# Nanobody mutations at the surface of dynein light chain roadblock

Target, dynein light chain roadblock: MAEVDEIVKRLQAQKGVEGVIIANSEGIAIRSTLEDQHTVQYVALIQPLLVKAKKMLLEMDPSDDFTYLRVRTEKNEIIITADKEYFMVAIQKPAP

Starting binder, a 123-residue nanobody: QVQLVETGGGLVQAGGSLRLSCAASGSTFRIRVMGWFRQAPGKEREFVATIVVGSGSTYYADSVKGRFTISRDNGKNMVYLQMHSLKPEDTAIYYCAAEARDPDDEGILNYYWGQGTQVTVSS

Co-folded model of the target and the binder:
Amino acid sequence: MAEVDEIVKRLQAQKGVEGVIIANSEGIAIRSTLEDQHTVQYVALIQPLLVKAKKMLLEMDPSDDFTYLRVRTEKNEIIITADKEYFMVAIQKPAP
Amino acid sequence: QVQLVETGGGLVQAGGSLRLSCAASGSTFRIRVMGWFRQAPGKEREFVATIVVGSGSTYYADSVKGRFTISRDNGKNMVYLQMHSLKPEDTAIYYCAAEARDPDDEGILNYYWGQGTQVTVSS
Repeated sequence: MAEVDEIVKRLQAQKGVEGVIIANSEGIAIRSTLEDQHTVQYVALIQPLLVKAKKMLLEMDPSDDFTYLRVRTEKNEIIITADKEYFMVAIQKPAP
Repeated sequence: QVQLVETGGGLVQAGGSLRLSCAASGSTFRIRVMGWFRQAPGKEREFVATIVVGSGSTYYADSVKGRFTISRDNGKNMVYLQMHSLKPEDTAIYYCAAEARDPDDEGILNYYWGQGTQVTVSS
């Protein structure tokens, strides 16, 4: 709780970060700096994306390990990290 | 505190329909999101559907899109899950969930869970 809260505050304070979400492996958001509609939307869409990305890596090279997924769009960059218990989503402005 | 009570579960044949209801009571004014999750024996609990209270926006797991509809009663803290074209794979305990932002730290999401209602779909 306190550790996760500190991590969220540190990430949100970084330049260009617009939002941070932490969700458990069941797709339940436990922390979010974003409003409810976007929080639900990101978690619902990202969870299956993350599962597919991990499966792809396992099939391509079982000796490798997933670290993070980066999705860059015209408007922002979405950084998704995960471990066994939860995943974290950071939304930031694209680097110039 | 928030209490959630699910009703409407039961046994239904494949292809059938059921409607689940969830009533929220207690300190419900902070509830911002309501939804349904399910857990089959030996599996992790999985997301089914959610509805955002203010905007009415809805989101569904891919496995239920086009078959399930989440809705909310206007002016009440009731949420429904209308299920059509049920499959044996939909057999699970269905849990109602409500989400509220913590009053002291709005970044913290507090969840309230019902006791669950069993849905069994026979082949």

The site on the target comprises strand residues I30 to S32, nearby loop residues including E26, I28, A29 and T33, and helical positions from D5 to K9 and from D36 to A44. Numbering is sequential along each chain and follows no antibody scheme. All structures and binding effects described here are computed, and none is an experimental finding. Each candidate is compared with the parent sequence, the best design up to that point.

## S55N

Binder S55, in CDR2, hydrogen-bonds to target Q37. With asparagine in its place, predicted affinity is essentially unchanged, and the parent sequence stays. N55 makes the same bond, so either small polar residue appears adequate.

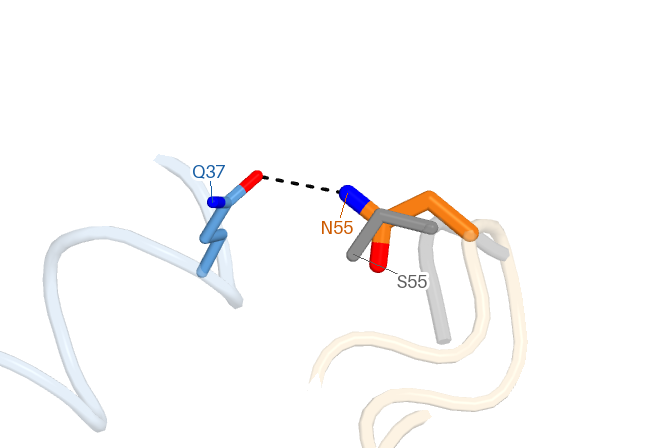
S55N beside target Q37, with the old side chain gray, the new one orange and target residues blue, as in all close-ups. Only one of the repeated predictions is pictured each time, with dashes for its possible hydrogen bonds; some don't hold up in repeat predictions, and the text doesn't count them.

## R32F, L109Y and Y111R

In CDR1, R32 forms a salt bridge with target D36. In CDR3, L109 packs against target A29, I30 and R31, while Y111 lies on I28 and A29. The candidate is a far poorer predicted binder and is dropped. It has no reliable modelled position on the target, and the effects of the three mutations cannot be separated.

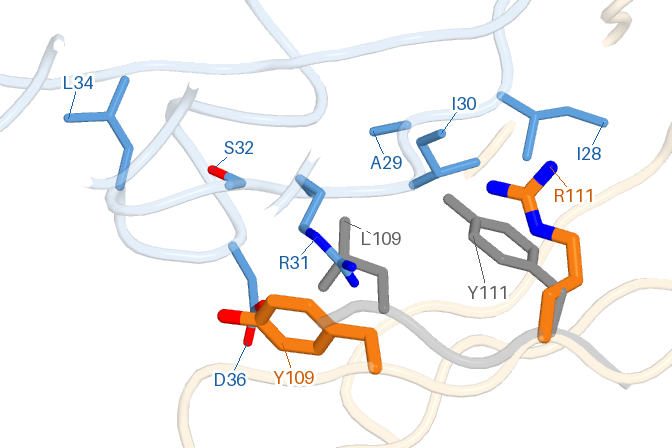
L109Y and Y111R overlaid on the parent's pose, near target I28 to S32, L34 and D36.

## Y59H

Y59, in CDR2, rests on target V40 and Q41. The histidine candidate underperforms in silico and is discarded. H59 keeps both contacts and adds target A44, while binder V52 gains packing on Q37, so the contacts do not explain the decline.

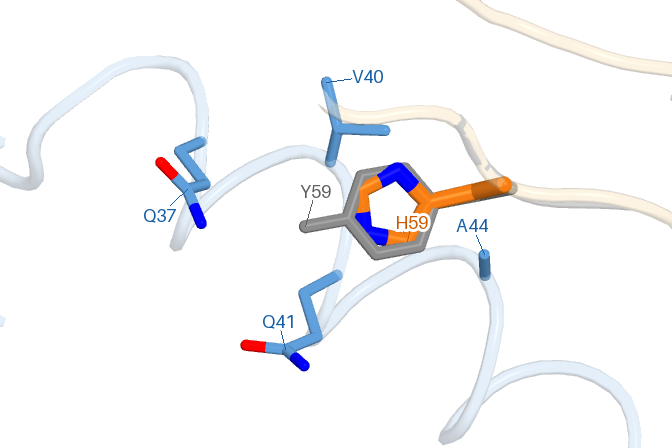
Y59H with target Q37, V40, Q41 and A44.

## V52I, G107T and I108D

CDR2 residue V52 only grazes target D36, Q37 and V40. In CDR3, G107 shares a backbone hydrogen bond with target S32, and I108 packs against R31. Predicted affinity falls sharply, and the parent sequence stands. No dependable complex emerges, leaving the responsible mutation unidentified.

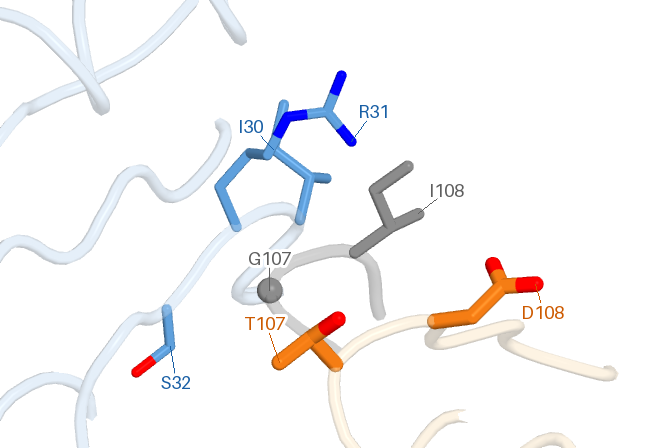
G107T and I108D overlaid on the parent's pose, beside target I30, R31 and S32.

## E99M

E99, in CDR3, holds a negative charge close to target D36. The methionine candidate comes out ahead in the prediction and becomes the parent sequence. M99 only brushes D36, and binder V33 loses its packing there, so the benefit probably comes from relieving repulsion between two acids.

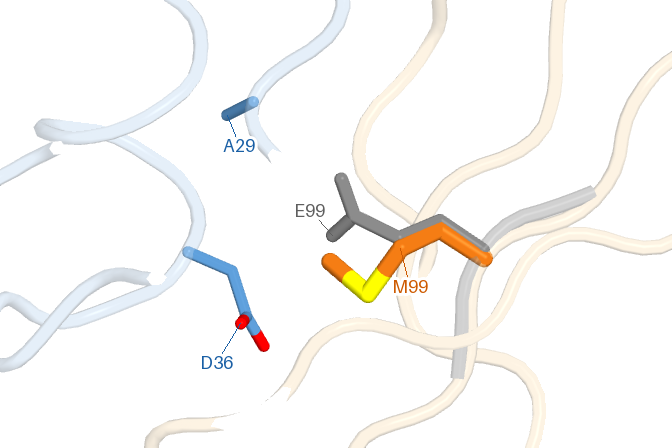
E99M near target A29 and D36.

## G107T

Binder G107, which bonds to target S32 through its backbone, now changes alone. Predicted affinity rises, and the mutation is carried forward. T107 preserves the bond and packs on target S32 and T33, apparently using surface that glycine leaves uncovered.

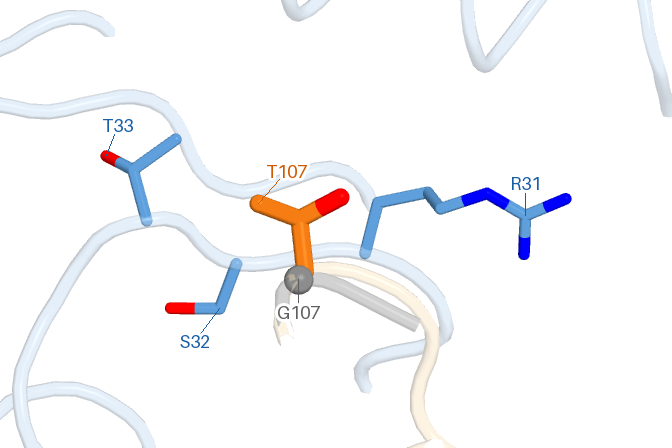
G107T against target R31, S32 and T33.

## R101S

R101, in CDR3, forms a salt bridge with target D36 and hydrogen-bonds to the backbone of S32 and L34. This candidate is expected to be a much weaker binder and is rejected. S101 makes no lasting contact, probably because it lacks arginine's reach and charge. Binder R45 also loses its packing on target E26, and binder S55 its bond to Q37.

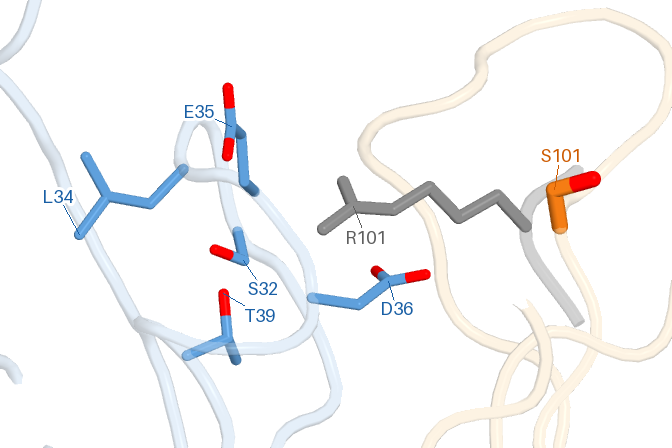
R101S with target S32, L34, E35, D36 and T39.

## I108V

Binder I108 lies against target R31. Shortening it to valine leaves the candidate level in the prediction, so isoleucine stays. V108 still packs on R31, suggesting that the extra carbon contributes little.

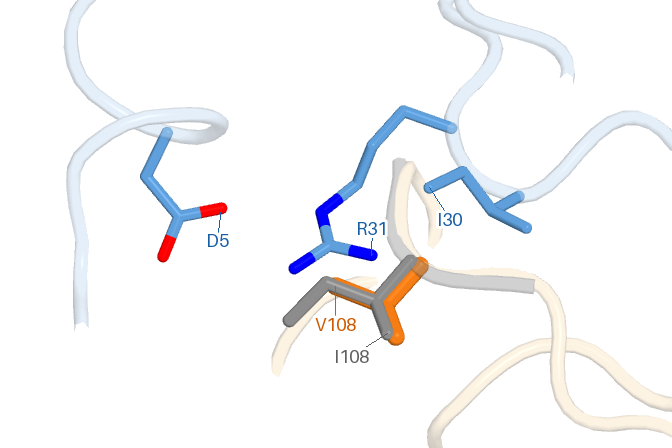
I108V near target D5, I30 and R31.

## R101N

Asparagine replaces binder R101, the partner of target S32, L34 and D36. The candidate falls far behind in the prediction and is dropped. Its placement on the target is uncertain. As with serine, a short, neutral side chain seems unable to replace arginine's network of bonds.

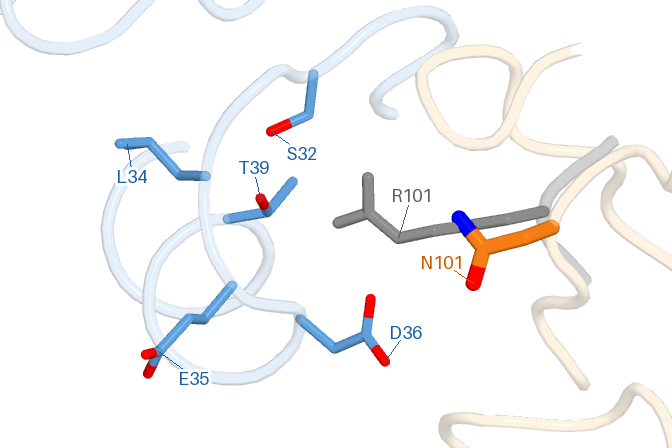
R101N with target S32, L34, E35, D36 and T39.

## M34L, T107S and I108G

M34, in CDR1, has no persistent target contact, while binder T107 packs on target S32 and T33, and binder I108 on R31. The candidate is a poorer predicted binder and is not kept. Binder L34 makes no steady contact either. S107 gains a hydrogen bond to R31 but stops packing on S32, and G108 merely skims I30 and R31. Reduced packing is a plausible cause, though no mutation is isolated.

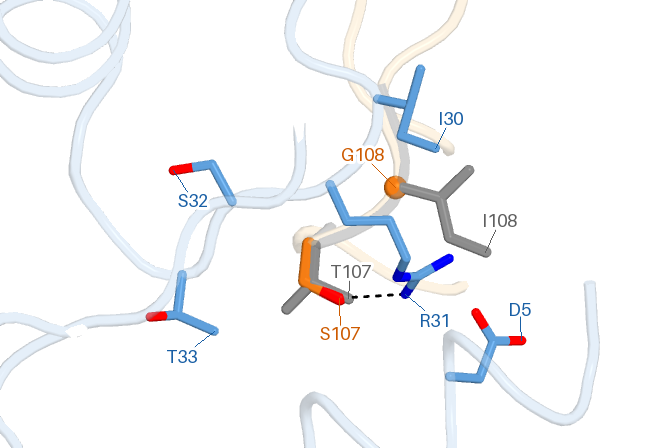
T107S and I108G beside target D5 and I30 to T33.

## L109I

Binder L109 covers target A29, I30 and R31 and bonds to I30 backbone to backbone. Isoleucine gives about the same predicted affinity, so leucine remains. I109 keeps these contacts and adds S32, binder M99 packs on D36, and binder R101 bonds to T39. Binder Y111, however, loses its hold on A29, which may offset the gains.

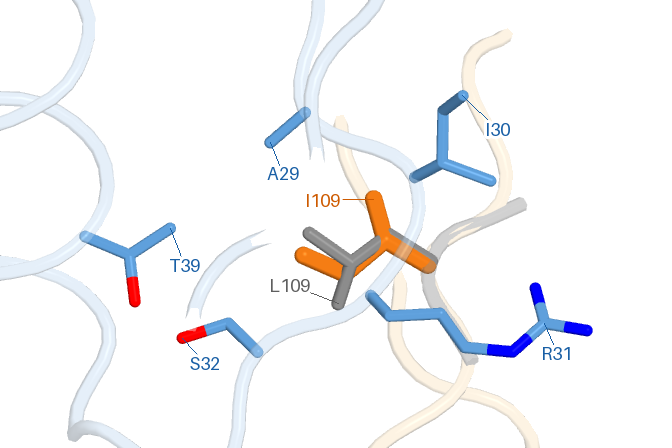
L109I with target A29 to S32 and T39.

## D104R

D104, in CDR3, has no consistent contact with the target. Reversing its charge makes no appreciable difference in silico, and the parent sequence stays. R104 also finds no partner, which likely explains the indifference.

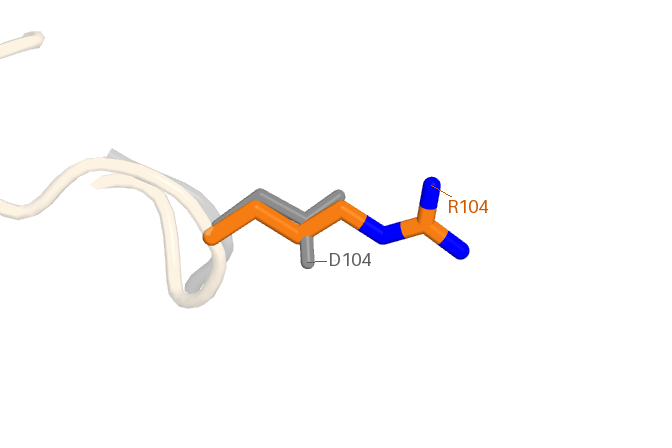
D104R, with no target residue close enough to be drawn.

## S55H

Histidine replaces binder S55, which hydrogen-bonds to target Q37. The candidate ties with the parent sequence in the prediction and is not adopted. H55 keeps the bond and packs on Q37, and binder V52 reaches D36, but these additions appear to matter little.

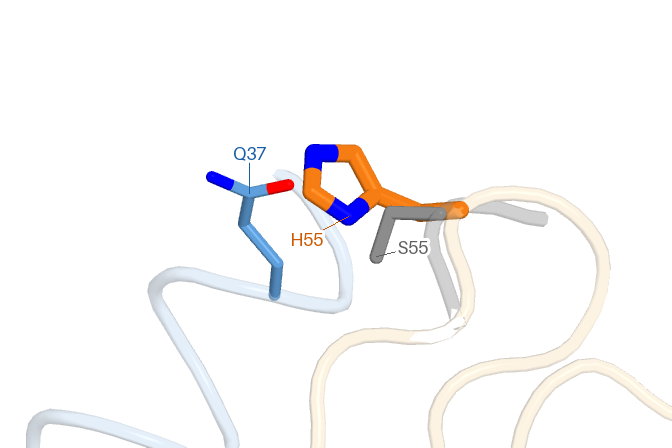
S55H beside target Q37.

## S55N, D105E and T107Y

Binder S55 bonds to target Q37, CDR3 residue D105 sits near the like charge of target D5, and binder T107 packs on S32 and T33. The candidate outperforms the parent sequence in silico and replaces it. N55 keeps the Q37 bond, and E105 forms a salt bridge with target K9. Y107 retains the S32 backbone bond while spreading over D5, V8, K9, R31 and T33. Since S55N alone was neutral earlier, the gain probably lies in CDR3, although the shares of E105 and Y107 are unresolved.

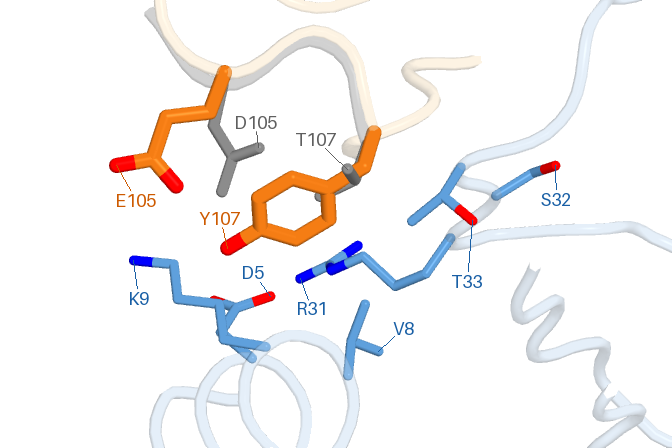
T107Y and D105E with target D5, V8, K9 and R31 to T33.

## N55M

Binder N55 hydrogen-bonds to target Q37. Predicted affinity holds steady with methionine, and asparagine is retained. M55 trades the bond for packing on Q37, so a polar group seems optional here.

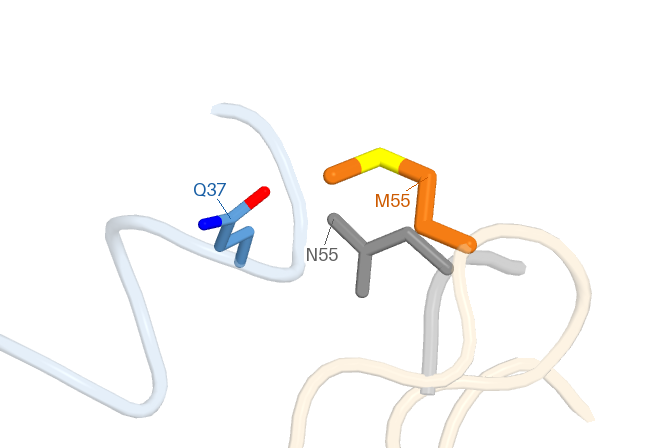
N55M beside target Q37.

## N55K, Y107M and L109Q

Binder N55 bonds to target Q37, Y107 spans target D5, V8, K9, R31 and T33, and L109 covers target A29 to R31. The candidate is expected to be a weaker binder and is set aside. K55 forms a salt bridge with target E35, and binder V33 and T50 gain packing, but M107 loses R31 and T33, and Q109 loses R31. Thinner coverage of the strand may outweigh the gains.

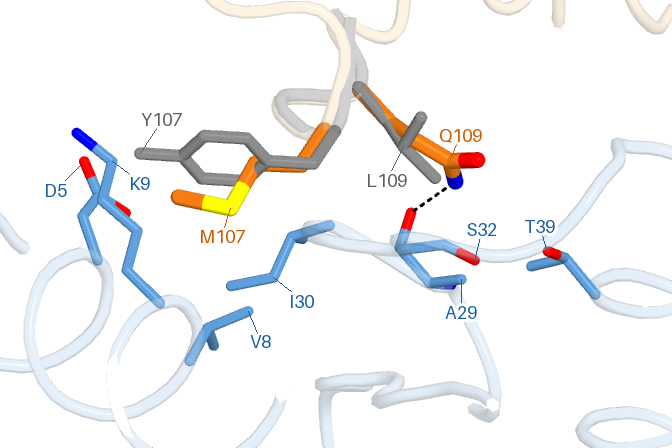
Y107M and L109Q near target D5, V8, K9, A29, I30, S32 and T39.

## I108E

Glutamate replaces binder I108, which rests on target R31. Predicted affinity falls, and the parent sequence stands. E108 still packs on R31, but both it and binder E105 now lie near target D5, and binder Y107 loses D5 and R31. Crowded negative charge is the likely cause.

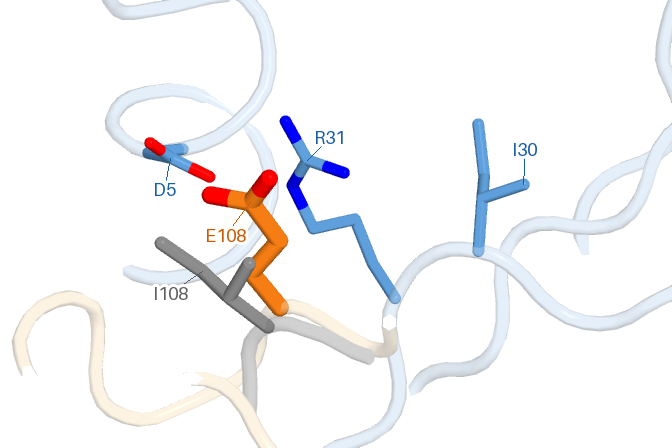
I108E with target D5, I30 and R31.

## Y59D

Binder Y59 contacts target V40 and Q41. The aspartate candidate performs about equally in silico, so tyrosine stays. D59 keeps only Q41, while binder F47 and V52 gain packing on A44 and Q37. The contacts do not explain why aspartate is tolerated when histidine, in an earlier parent, was not.

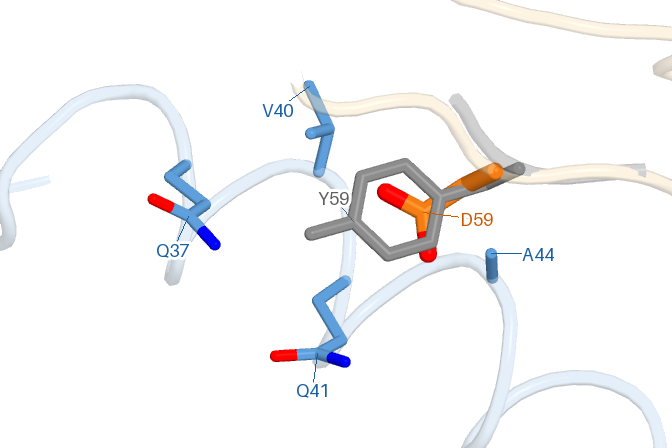
Y59D with target Q37, V40, Q41 and A44.

## R32Y, R101L and Y107F

Binder R32 and R101 both form salt bridges with target D36, and binder Y107 lies across the strand and the D5 to K9 helix. The candidate underperforms by a wide margin in silico and is rejected. No trustworthy pose results. Losing R101 could suffice, given the earlier single mutations, so little can be concluded about the other two.

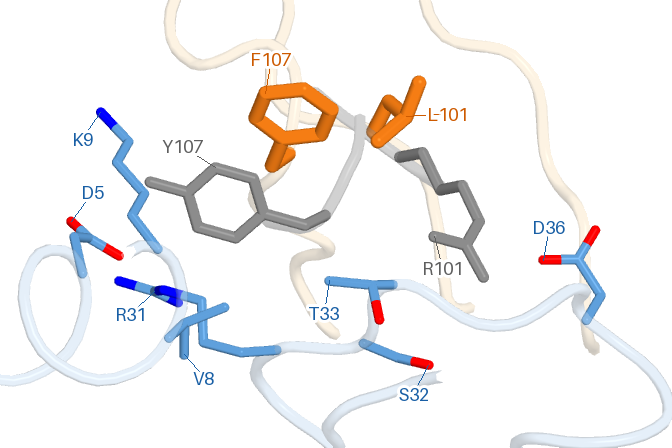
Y107F and R101L overlaid on the parent's pose, near target D5, V8, K9, R31 to T33 and D36.

## Final design

The best design carries S55N, E99M, D105E and G107Y. It is a far better predicted binder than the starting nanobody, and its interface is modelled with confidence.

Final sequence: QVQLVETGGGLVQAGGSLRLSCAASGSTFRIRVMGWFRQAPGKEREFVATIVVGNGSTYYADSVKGRFTISRDNGKNMVYLQMHSLKPEDTAIYYCAAMARDPDEEYILNYYWGQGTQVTVSS

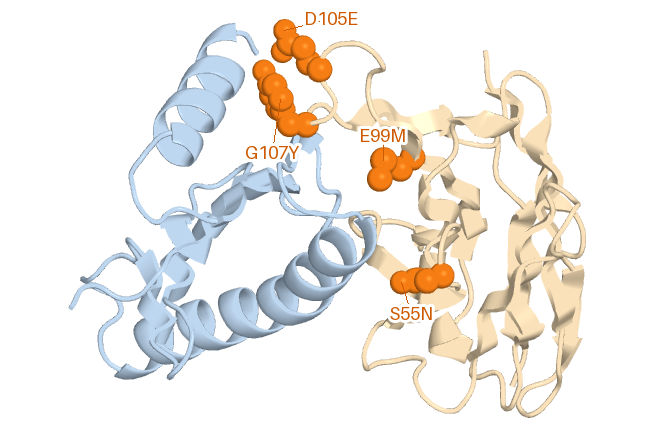
The final complex, with the target pale blue, the binder pale orange and side chains that differ from the start as orange spheres.

## What the target wants from a binder

The predictions favor a CDR3 that pairs with the target strand, through backbone bonds from binder positions 107 and 109 to target S32 and I30. They favor tyrosine at 107 together with glutamate at 105, facing target K9, and branched hydrophobic residues at 108 and 109. Binder F37, Y111 and W113 cover target I28, and binder R45 pairs with target E26, although none is tested alone.

Around target D36, the predictions favor arginine at binder position 101 and a neutral residue such as methionine at 99. Binder R32 adds a second salt bridge, but its individual importance is unresolved. Positions 55 and 104 tolerate the single substitutions tried, while 59 gives mixed results. The changes to avoid are replacing R101, placing an acid at 99 or 108 near target D36 or D5, and probably thinning the packing along the strand.